The target is a thioredoxin-like fold domain-containing protein from Methanosarcinales.

Target sequence: MKHEIEIFTSGCYLCREAVEIVEKAKCSECTLTEYNLAEKCESEICLAKAKKYGIKAMPTIVVDGRIAIEGKPTVEKVKKVLGM

Starting nanobody (the binder, numbered sequentially): QVQLVESGGGLVQAGGSLRLSCAASGRIYRFLAMGWFRQAQGKEREFVATIFLITDDTYYTNSVKGRFTISRDDATNTVYLQMNSLKPEDTAIYYCAATRYSESDEPDLAEEYQYWGQGTQVTVSS

Folding the sequences together gives this model.
Amino acid sequence: MKHEIEIFTSGCYLCREAVEIVEKAKCSECTLTEYNLAEKCESEICLAKAKKYGIKAMPTIVVDGRIAIEGKPTVEKVKKVLGM
Amino acid sequence: QVQLVESGGGLVQAGGSLRLSCAASGRIYRFLAMGWFRQAQGKEREFVATIFLITDDTYYTNSVKGRFTISRDDATNTVYLQMNSLKPEDTAIYYCAATRYSESDEPDLAEEYQYWGQGTQVTVSS
Repeated sequence: MKHEIEIFTSGCYLCREAVEIVEKAKCSECTLTEYNLAEKCESEICLAKAKKYGIKAMPTIVVDGRIAIEGKPTVEKVKKVLGM
Repeated sequence: QVQLVESGGGLVQAGGSLRLSCAASGRIYRFLAMGWFRQAQGKEREFVATIFLITDDTYYTNSVKGRFTISRDDATNTVYLQMNSLKPEDTAIYYCAATRYSESDEPDLAEEYQYWGQGTQVTVSS
């Protein structure tokens, strides 16, 4: 099952843990893109996406264009939202 | 290291206005949220206002709605609190707070904020 996963982060410890958890839990054919809004994401695309989705929590995991998890995820929660 | 520096506090008569500023320094591009808490003598620190810097959504405690306005400088990590129609009960030390993360969109909890200023005194006389 292929999913497009986007993680919005702020360079925080919880955010780094979230990226690691999603990497471990995701399907092998799923894509994962990190948008770090604190350091690397000054480009208009990351900020535009964050505004479009209405990001108010970090980390936030977006799956197939919809907010799926707000805050630090668990492996079980990631698998559940991915239908695994 | 990130530092938050408040300014603009002082003594004012009831009904008056003050504008507080909070400037962030150090190696950080963007916070998720910045806001203000206050602590009156002998009381616990309480939430005043916050702004989410991605969405520009604002939150206010009920006692300041319509009187206080939180805003930010588009070009810098600076937020402002415009305080109008001040009352003696607004007397407190006002602290700027900021965070790069949150597990919810409810910014009224002090423990959600990673960075704090030293505070600026606001005194409203009758």

All structures were modelled, and the effects on binding were predicted from those models rather than measured.

## Step 1: R30F

Binder R30, in CDR1, only grazed target L37, A38 and L47. Replacing it with phenylalanine left predicted binding essentially unchanged, and the starting design remained the template. F30 packed against target S10, L37, A38 and M58, but binder Y29 lost its backbone hydrogen bond with target A38, which may have cancelled the benefit.

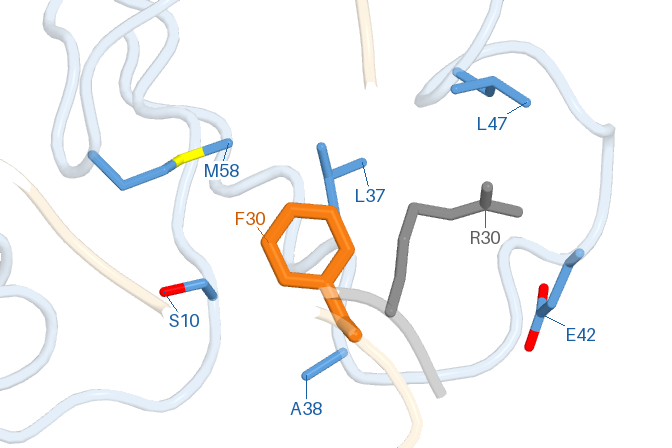
R30F beside target S10, L37, A38 and M58, with the old side chain gray, the new one orange and target residues blue. Here and below, any dashes link polar atoms that lie close in one sampled model; the text counts only contacts that most of the models share.

## Step 2: Y29F/L32Y

In CDR1, Y29 shared a backbone hydrogen bond with target A38 and packed on A38 and E39, while L32 lay against target K56, A57 and M58. The pair gave a large predicted loss and was dropped. No reliable pose emerged. Tyrosine may be too bulky for position 32, although the missing hydroxyl at 29 could also matter.

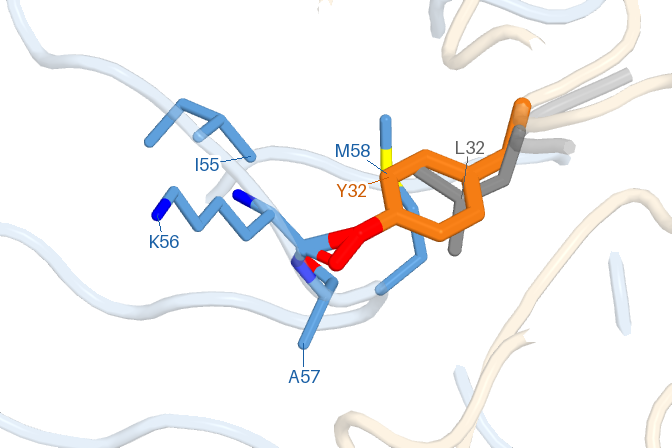
L32Y with target I55, K56, A57 and M58.

## Step 3: I54W/D105E

I54, in CDR2, nestled among target L37, A50, K51, I55 and M58, and D105, in CDR3, brushed target K56. A large predicted loss followed, so the template stayed. The mutant could not be placed with confidence. Crowding of this largely hydrophobic site by tryptophan seems a likelier cause than lengthening a peripheral acid.

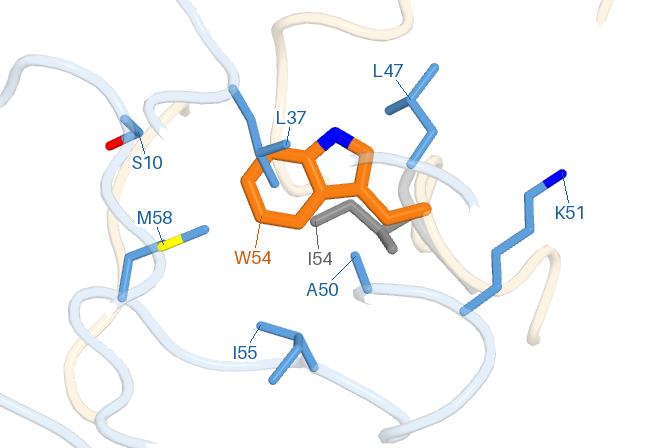
I54W among target L37, A50, K51, I55 and M58.

## Step 4: T55H/Y59R

Both mutations lay in CDR2, where T55 rested on target G54 and Y59 made slight contact with target K56. The result was a predicted loss, and neither was kept. With the pose uncertain, the cause is unclear, though arginine would bring positive charge near the target lysine.

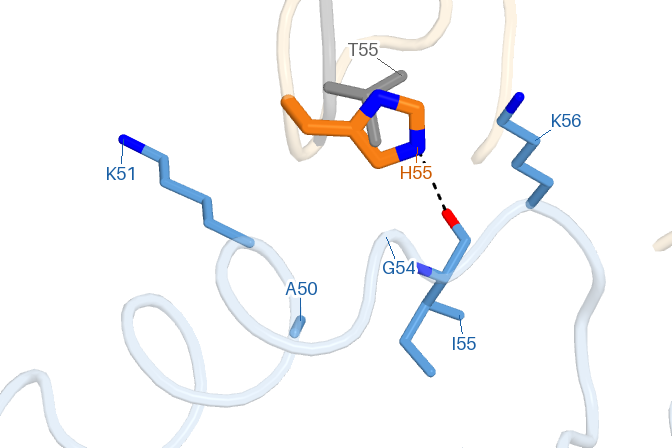
T55H near target G54, I55 and K56.

## Step 5: L32I/R100N

L32 covered target K56, A57 and M58. R100, in CDR3, hydrogen-bonded through its backbone to target S10 and also bonded to the backbone of target G11. Together the mutations produced a predicted gain and became the new template.

I32 added target I55 to its contacts, and N100 retained only the S10 bond. CDR1 also shifted: Y29 left target A38 and E39, while binder R27 engaged target L37, E39 and K40. The branching of isoleucine may suit this surface better, but neither mutation was tested alone.

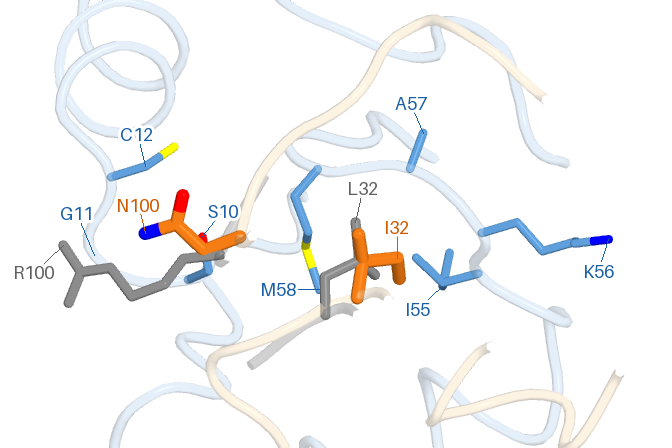
L32I and R100N with target S10, G11 and I55 through M58.

## Step 6: R27W/T55V/Y101N

R27, in CDR1, hydrogen-bonded to the backbone of target L37, packed on A38, E39 and K40, and formed a salt bridge with E44. Binder T55 touched target G54, and Y101, in CDR3, lay on target C12, Y13 and L14. The triple mutant registered a predicted gain and was carried forward.

W27 spread across target L37, E39, K40, C46 and L47, trading polar bonds for packing that plausibly buried more hydrophobic surface. V55 touched target K56 as well as G54, and the smaller N101 kept C12 and L14.

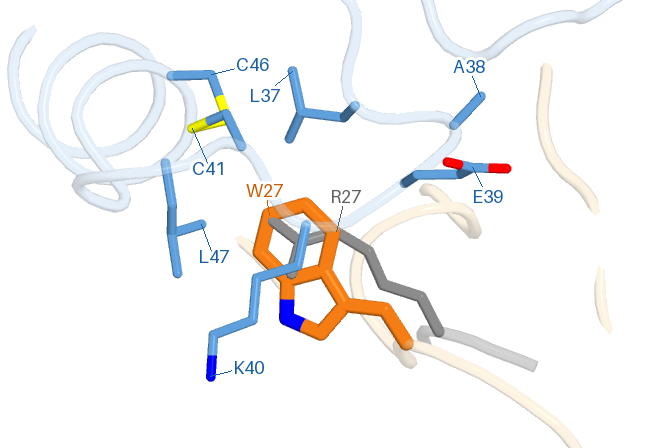
R27W against target L37, E39, K40, C46 and L47.

## Step 7: I54V/V55F/E103M

Binder I54 contacted target A50, K51 and I55, V55 contacted target G54 and K56, and E103, in CDR3, leaned on target L14. The predicted loss was large, and the template was retained.

V54 no longer reached target I55, F55 moved from G54 to I55 while keeping K56, and M103 found no steady partner. Binder S102 gained target A57, but Y29 lost target K51 and N101 lost C12. The bulky phenylalanine may have unsettled the loop, though the three effects were not separated.

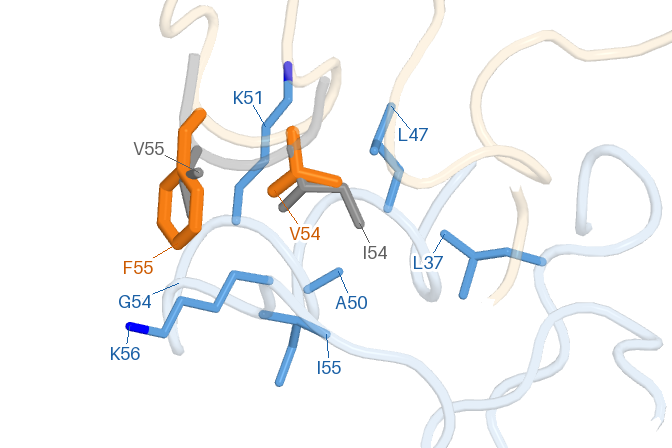
I54V and V55F with target A50, K51, G54, I55 and K56.

## Step 8: W27R

This reversion removed the tryptophan lying across target L37, E39, K40, C46 and L47. It brought a predicted loss, so W27 stayed. Arginine recovered its bond to the target L37 backbone and its salt bridge with E44 but missed C46 and L47. In CDR3, N100 lost target C12 and E103 lost L14. As a lone mutation, this showed a preference for tryptophan, probably because broad packing is worth more here than an exposed charge pair.

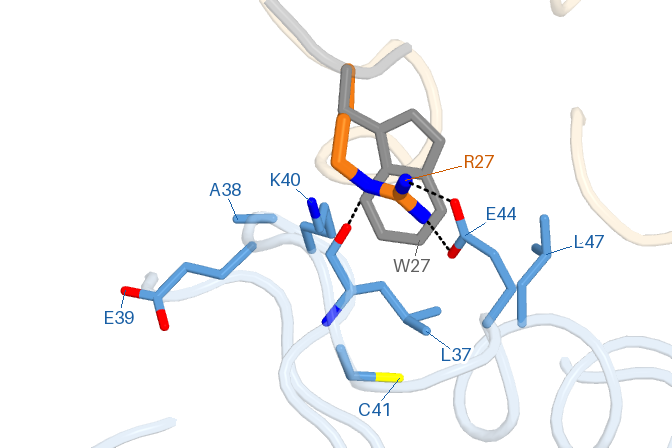
W27R with target L37, E39, K40, E44 and L47.

## Step 9: Y29L/I32R

Binder Y29 now sat on target L47 and K51, and I32 on target I55 through M58. Mutating both led to a large predicted loss, and the variant was discarded. It had no dependable pose. A long, positive side chain probably fits poorly between target I55 and M58 and beside K56, and removing the ring at 29 may have added to the cost.

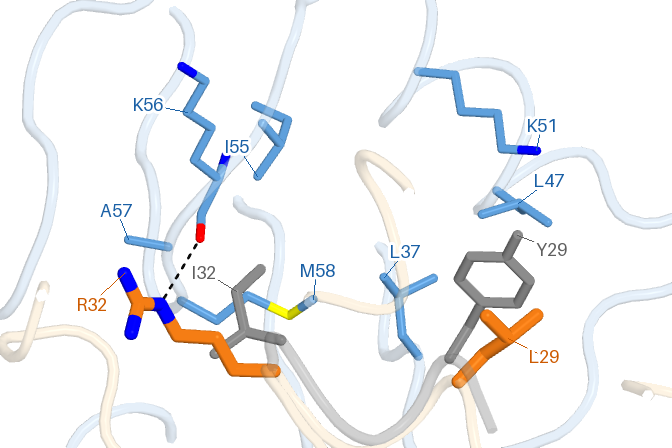
I32R and Y29L with target L47, K51 and I55 through M58.

## Step 10: W27Y/I32L

W27 spanned the target patch formed by L37, E39, K40, C46 and L47, while I32 covered target I55 through M58. These conservative mutations incurred a large predicted loss and were not adopted.

Y27 merely skimmed target A38, and L32 lost I55. Binder Y29 left target L47 and K51 for its original place on A38 and E39, and R30 lost A38. W27 and I32 may jointly hold CDR1 in its more favorable arrangement.

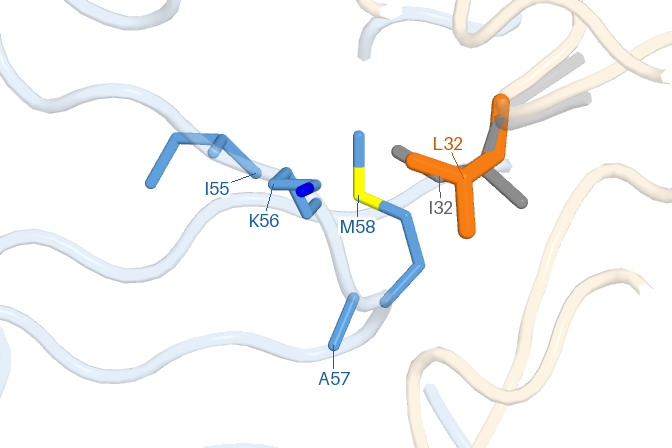
I32L with target I55, K56, A57 and M58.

## Step 11: D57E/D105L

D57, in CDR2, had paired with target K56 in the starting design but had no steady contact in the template. Binder D105 only just reached the same lysine. With a predicted gain, this pair took over as the template. E57 formed a salt bridge with target K56, presumably helped by its extra methylene. L105 made no lasting contact, so the bridge is the likelier, though untested, explanation.

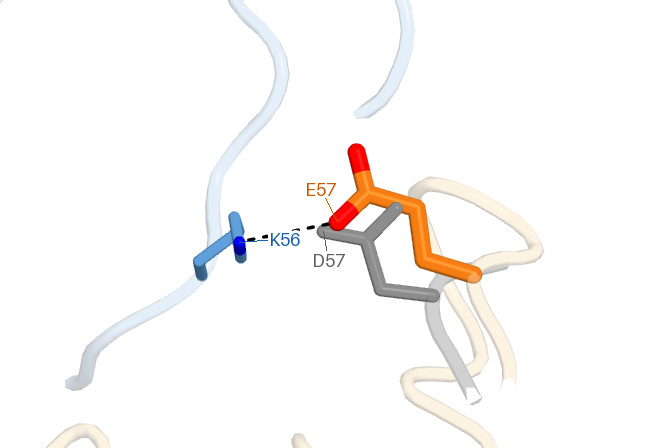
D57E with target K56.

## Step 12: I54V/Y59H

Binder I54 packed against target A50, K51 and I55, and Y59 lay at the fringe of target K56. There was no appreciable predicted change, and the template stood. V54 preserved the isoleucine's contacts, while H59 had no consistent partner. Position 54 appeared to tolerate a slightly smaller branched hydrophobe.

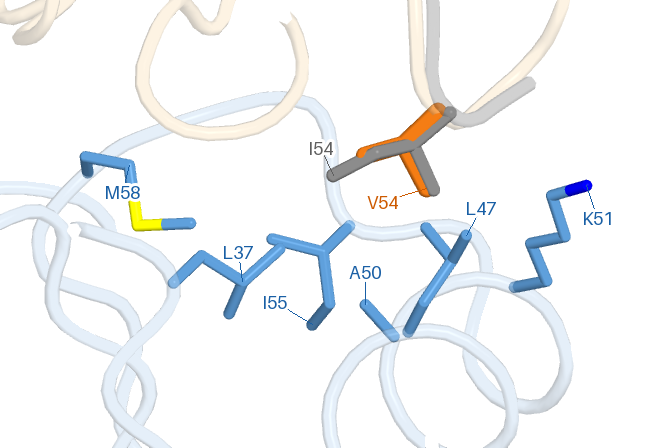
I54V with target A50, K51 and I55.

## Step 13: I54V/N100H

I54, on target A50, K51 and I55, was again shortened, this time alongside mutation of N100, which lay on target C12. A large predicted loss ruled the pair out. V54 kept its contacts, and H100 stayed on target C12 with a backbone hydrogen bond to S10, so the contacts do not explain the result. Since valine was tolerated in step 12, histidine is the main suspect.

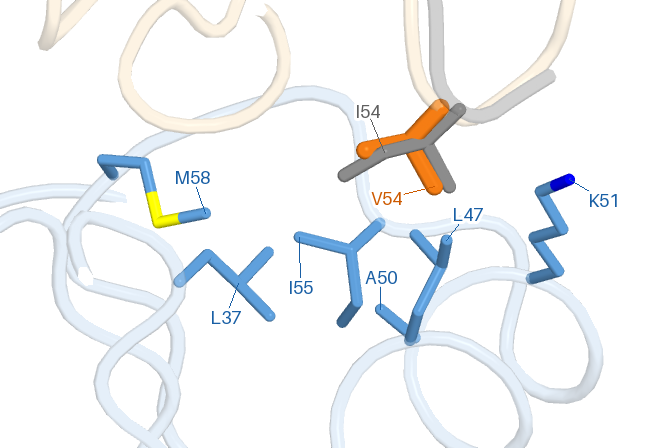
I54V with target L37, A50, K51 and I55.

## Step 14: F52Q/L105Y

F52, in CDR2, packed on target K56, whereas L105 had no steady contact. This combination was set aside after a large predicted loss. Both new residues touched target K56, and Q52 hydrogen-bonded to its backbone, but binder W27 lost target L37, E39 and K40. A ring at 52 may support the overall pose in a way that a flexible amide cannot.

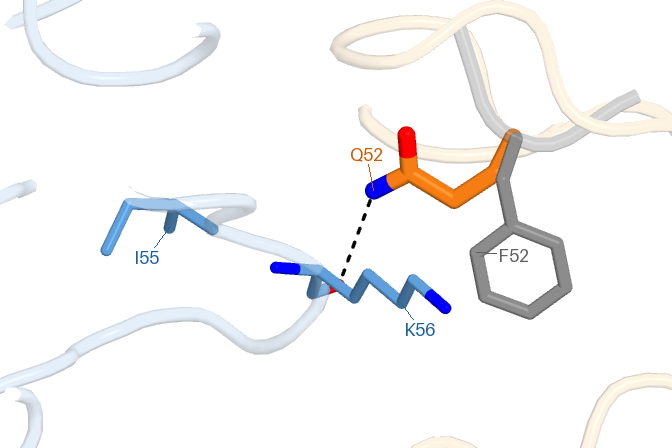
F52Q with target I55 and K56.

## Step 15: Y29L/I54V/L105F

Binder Y29 touched target L47 and K51, I54 touched target A50, K51 and I55, and L105 lacked a stable partner. The outcome was a large predicted loss, leaving the template in place.

L29 kept only target L47, V54 lost I55, and F105 remained unengaged. Binder W27 also slipped off target L37 and C46. Framework R72 moved away from the like-charged target K51, evidently without compensating. Shrinking two side chains that share this target helix may have loosened the packing.

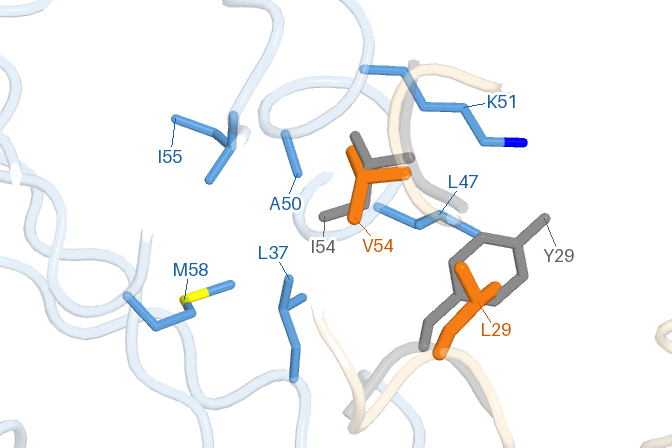
I54V and Y29L with target L47, A50, K51 and I55.

## Step 16: Y29F/F52L

Y29 rested on target L47 and K51, and F52 on target K56. Their joint replacement caused a large predicted loss and was rejected. L52 still met target K56, but F29 turned up at target G11, and binder W27 lost target L37, E39 and K40. The pose had shifted, perhaps for want of the hydroxyl at 29, the ring at 52, or both.

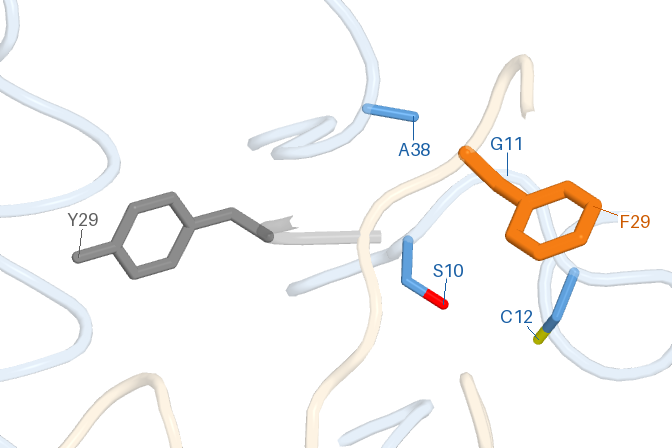
Y29F near target S10, G11, C12 and A38, with the old binder laid onto the new pose.

## Step 17: W27Y/I32Y

Tyrosines replaced both W27, on target L37, E39, K40, C46 and L47, and I32, on target I55 through M58. The template was kept, as the predicted loss was large. No convincing pose was found. Each mutation had already appeared in an unfavorable pair, consistent with tyrosine covering too little at 27 and taking too much room at 32.

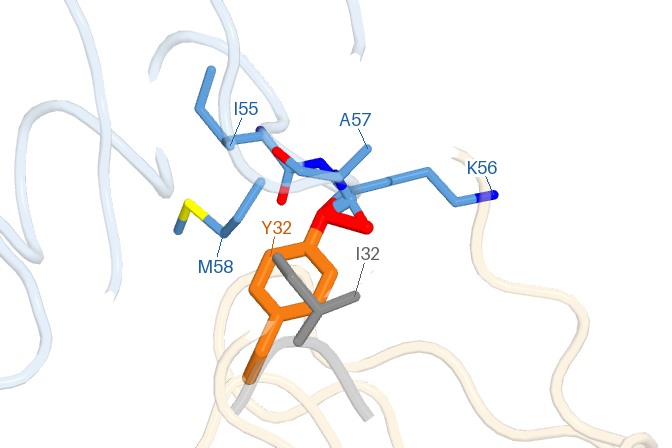
I32Y with target I55, K56, A57 and M58.

## Step 18: I54T/S102N

I54 packed on target A50, K51 and I55, while S102, in CDR3, made a backbone-to-backbone hydrogen bond with target M58. The pair showed a large predicted loss and went no further.

T54 kept target A50 and hydrogen-bonded to the I55 backbone, but N102 lost the M58 bond and only grazed A57 and M58. Binder W27 exchanged target L37, E39 and K40 for A38, and Y29 returned to A38 and E39. Polarity at 54 or extra bulk at 102 could each have disturbed the fit.

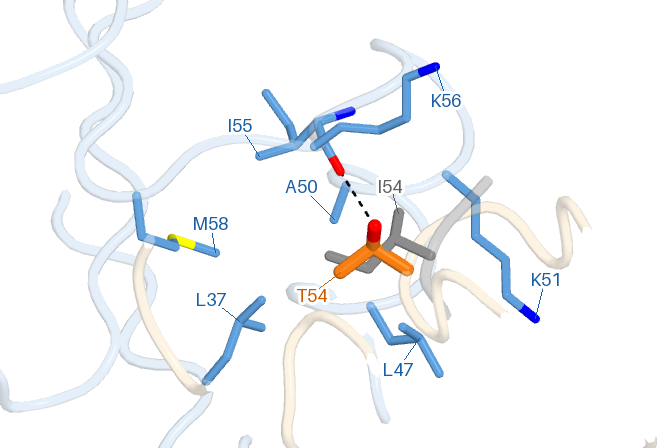
I54T with target A50, K51 and I55.

## Step 19: F52W

Binder F52 lay against target K56. Enlarging it to tryptophan yielded a predicted gain, and the mutation was kept. W52 packed on the same lysine with no new partners. The larger, electron-rich indole probably covers the lysine's aliphatic chain better and may interact more favorably with its charge.

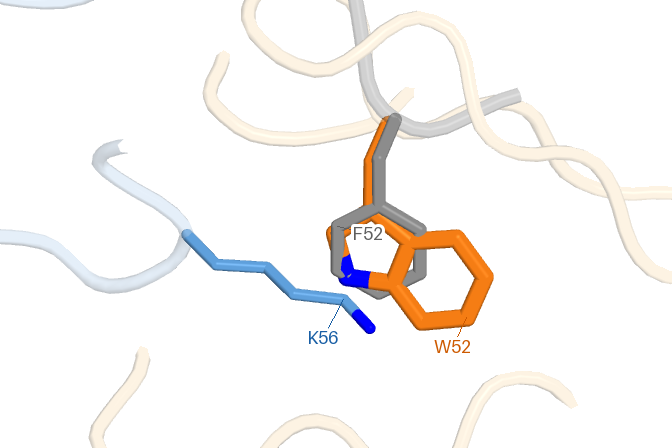
F52W against target K56.

## What the predictions favor

The best design carried R27W/L32I/F52W/T55V/D57E/R100N/Y101N/D105L. It had a confidently modelled interface and showed a large predicted gain over the starting nanobody.

Final sequence: QVQLVESGGGLVQAGGSLRLSCAASGWIYRFIAMGWFRQAQGKEREFVATIWLIVDETYYTNSVKGRFTISRDDATNTVYLQMNSLKPEDTAIYYCAATNNSESLEPDLAEEYQYWGQGTQVTVSS

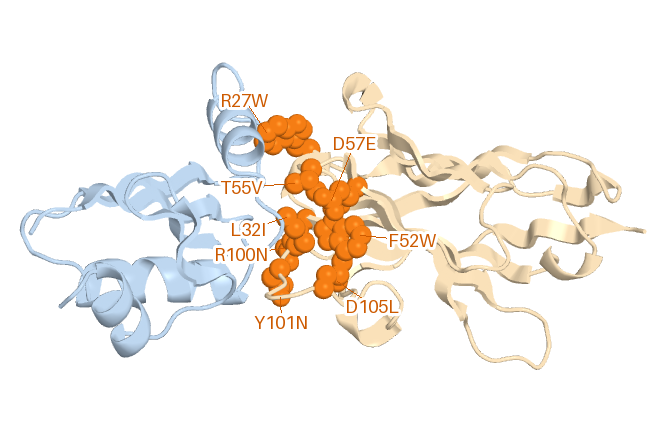
The final complex, with the target pale blue, the binder pale orange and side chains that differ from the start as orange spheres.

The predictions favor tryptophan at binder positions 27 and 52, the two preferences supported by single mutations. W27 covers the target patch from L37 to L47, beside Y29 on target L47. W52 lies on target K56, which also pairs with an acid long enough to reach it, binder E57.

Compact, branched hydrophobes appear to suit the middle of the interface: I32 on target I55 through M58, I54 (or possibly valine) on A50, K51 and I55, and V55 on G54 and K56. In CDR3, the favored design uses small polar residues, with N100 and N101 against target S10, C12 and L14, and S102 bonded backbone to backbone with target M58.

The features to avoid are less certain because they were tested in combinations. Predicted losses accompanied bulky residues at binder positions 32, 54 and 55, threonine at 54, histidine at 100, asparagine at 102, non-aromatic residues at 52 and every replacement of Y29. New polar bonds did not rescue variants in which W27 lost its packing.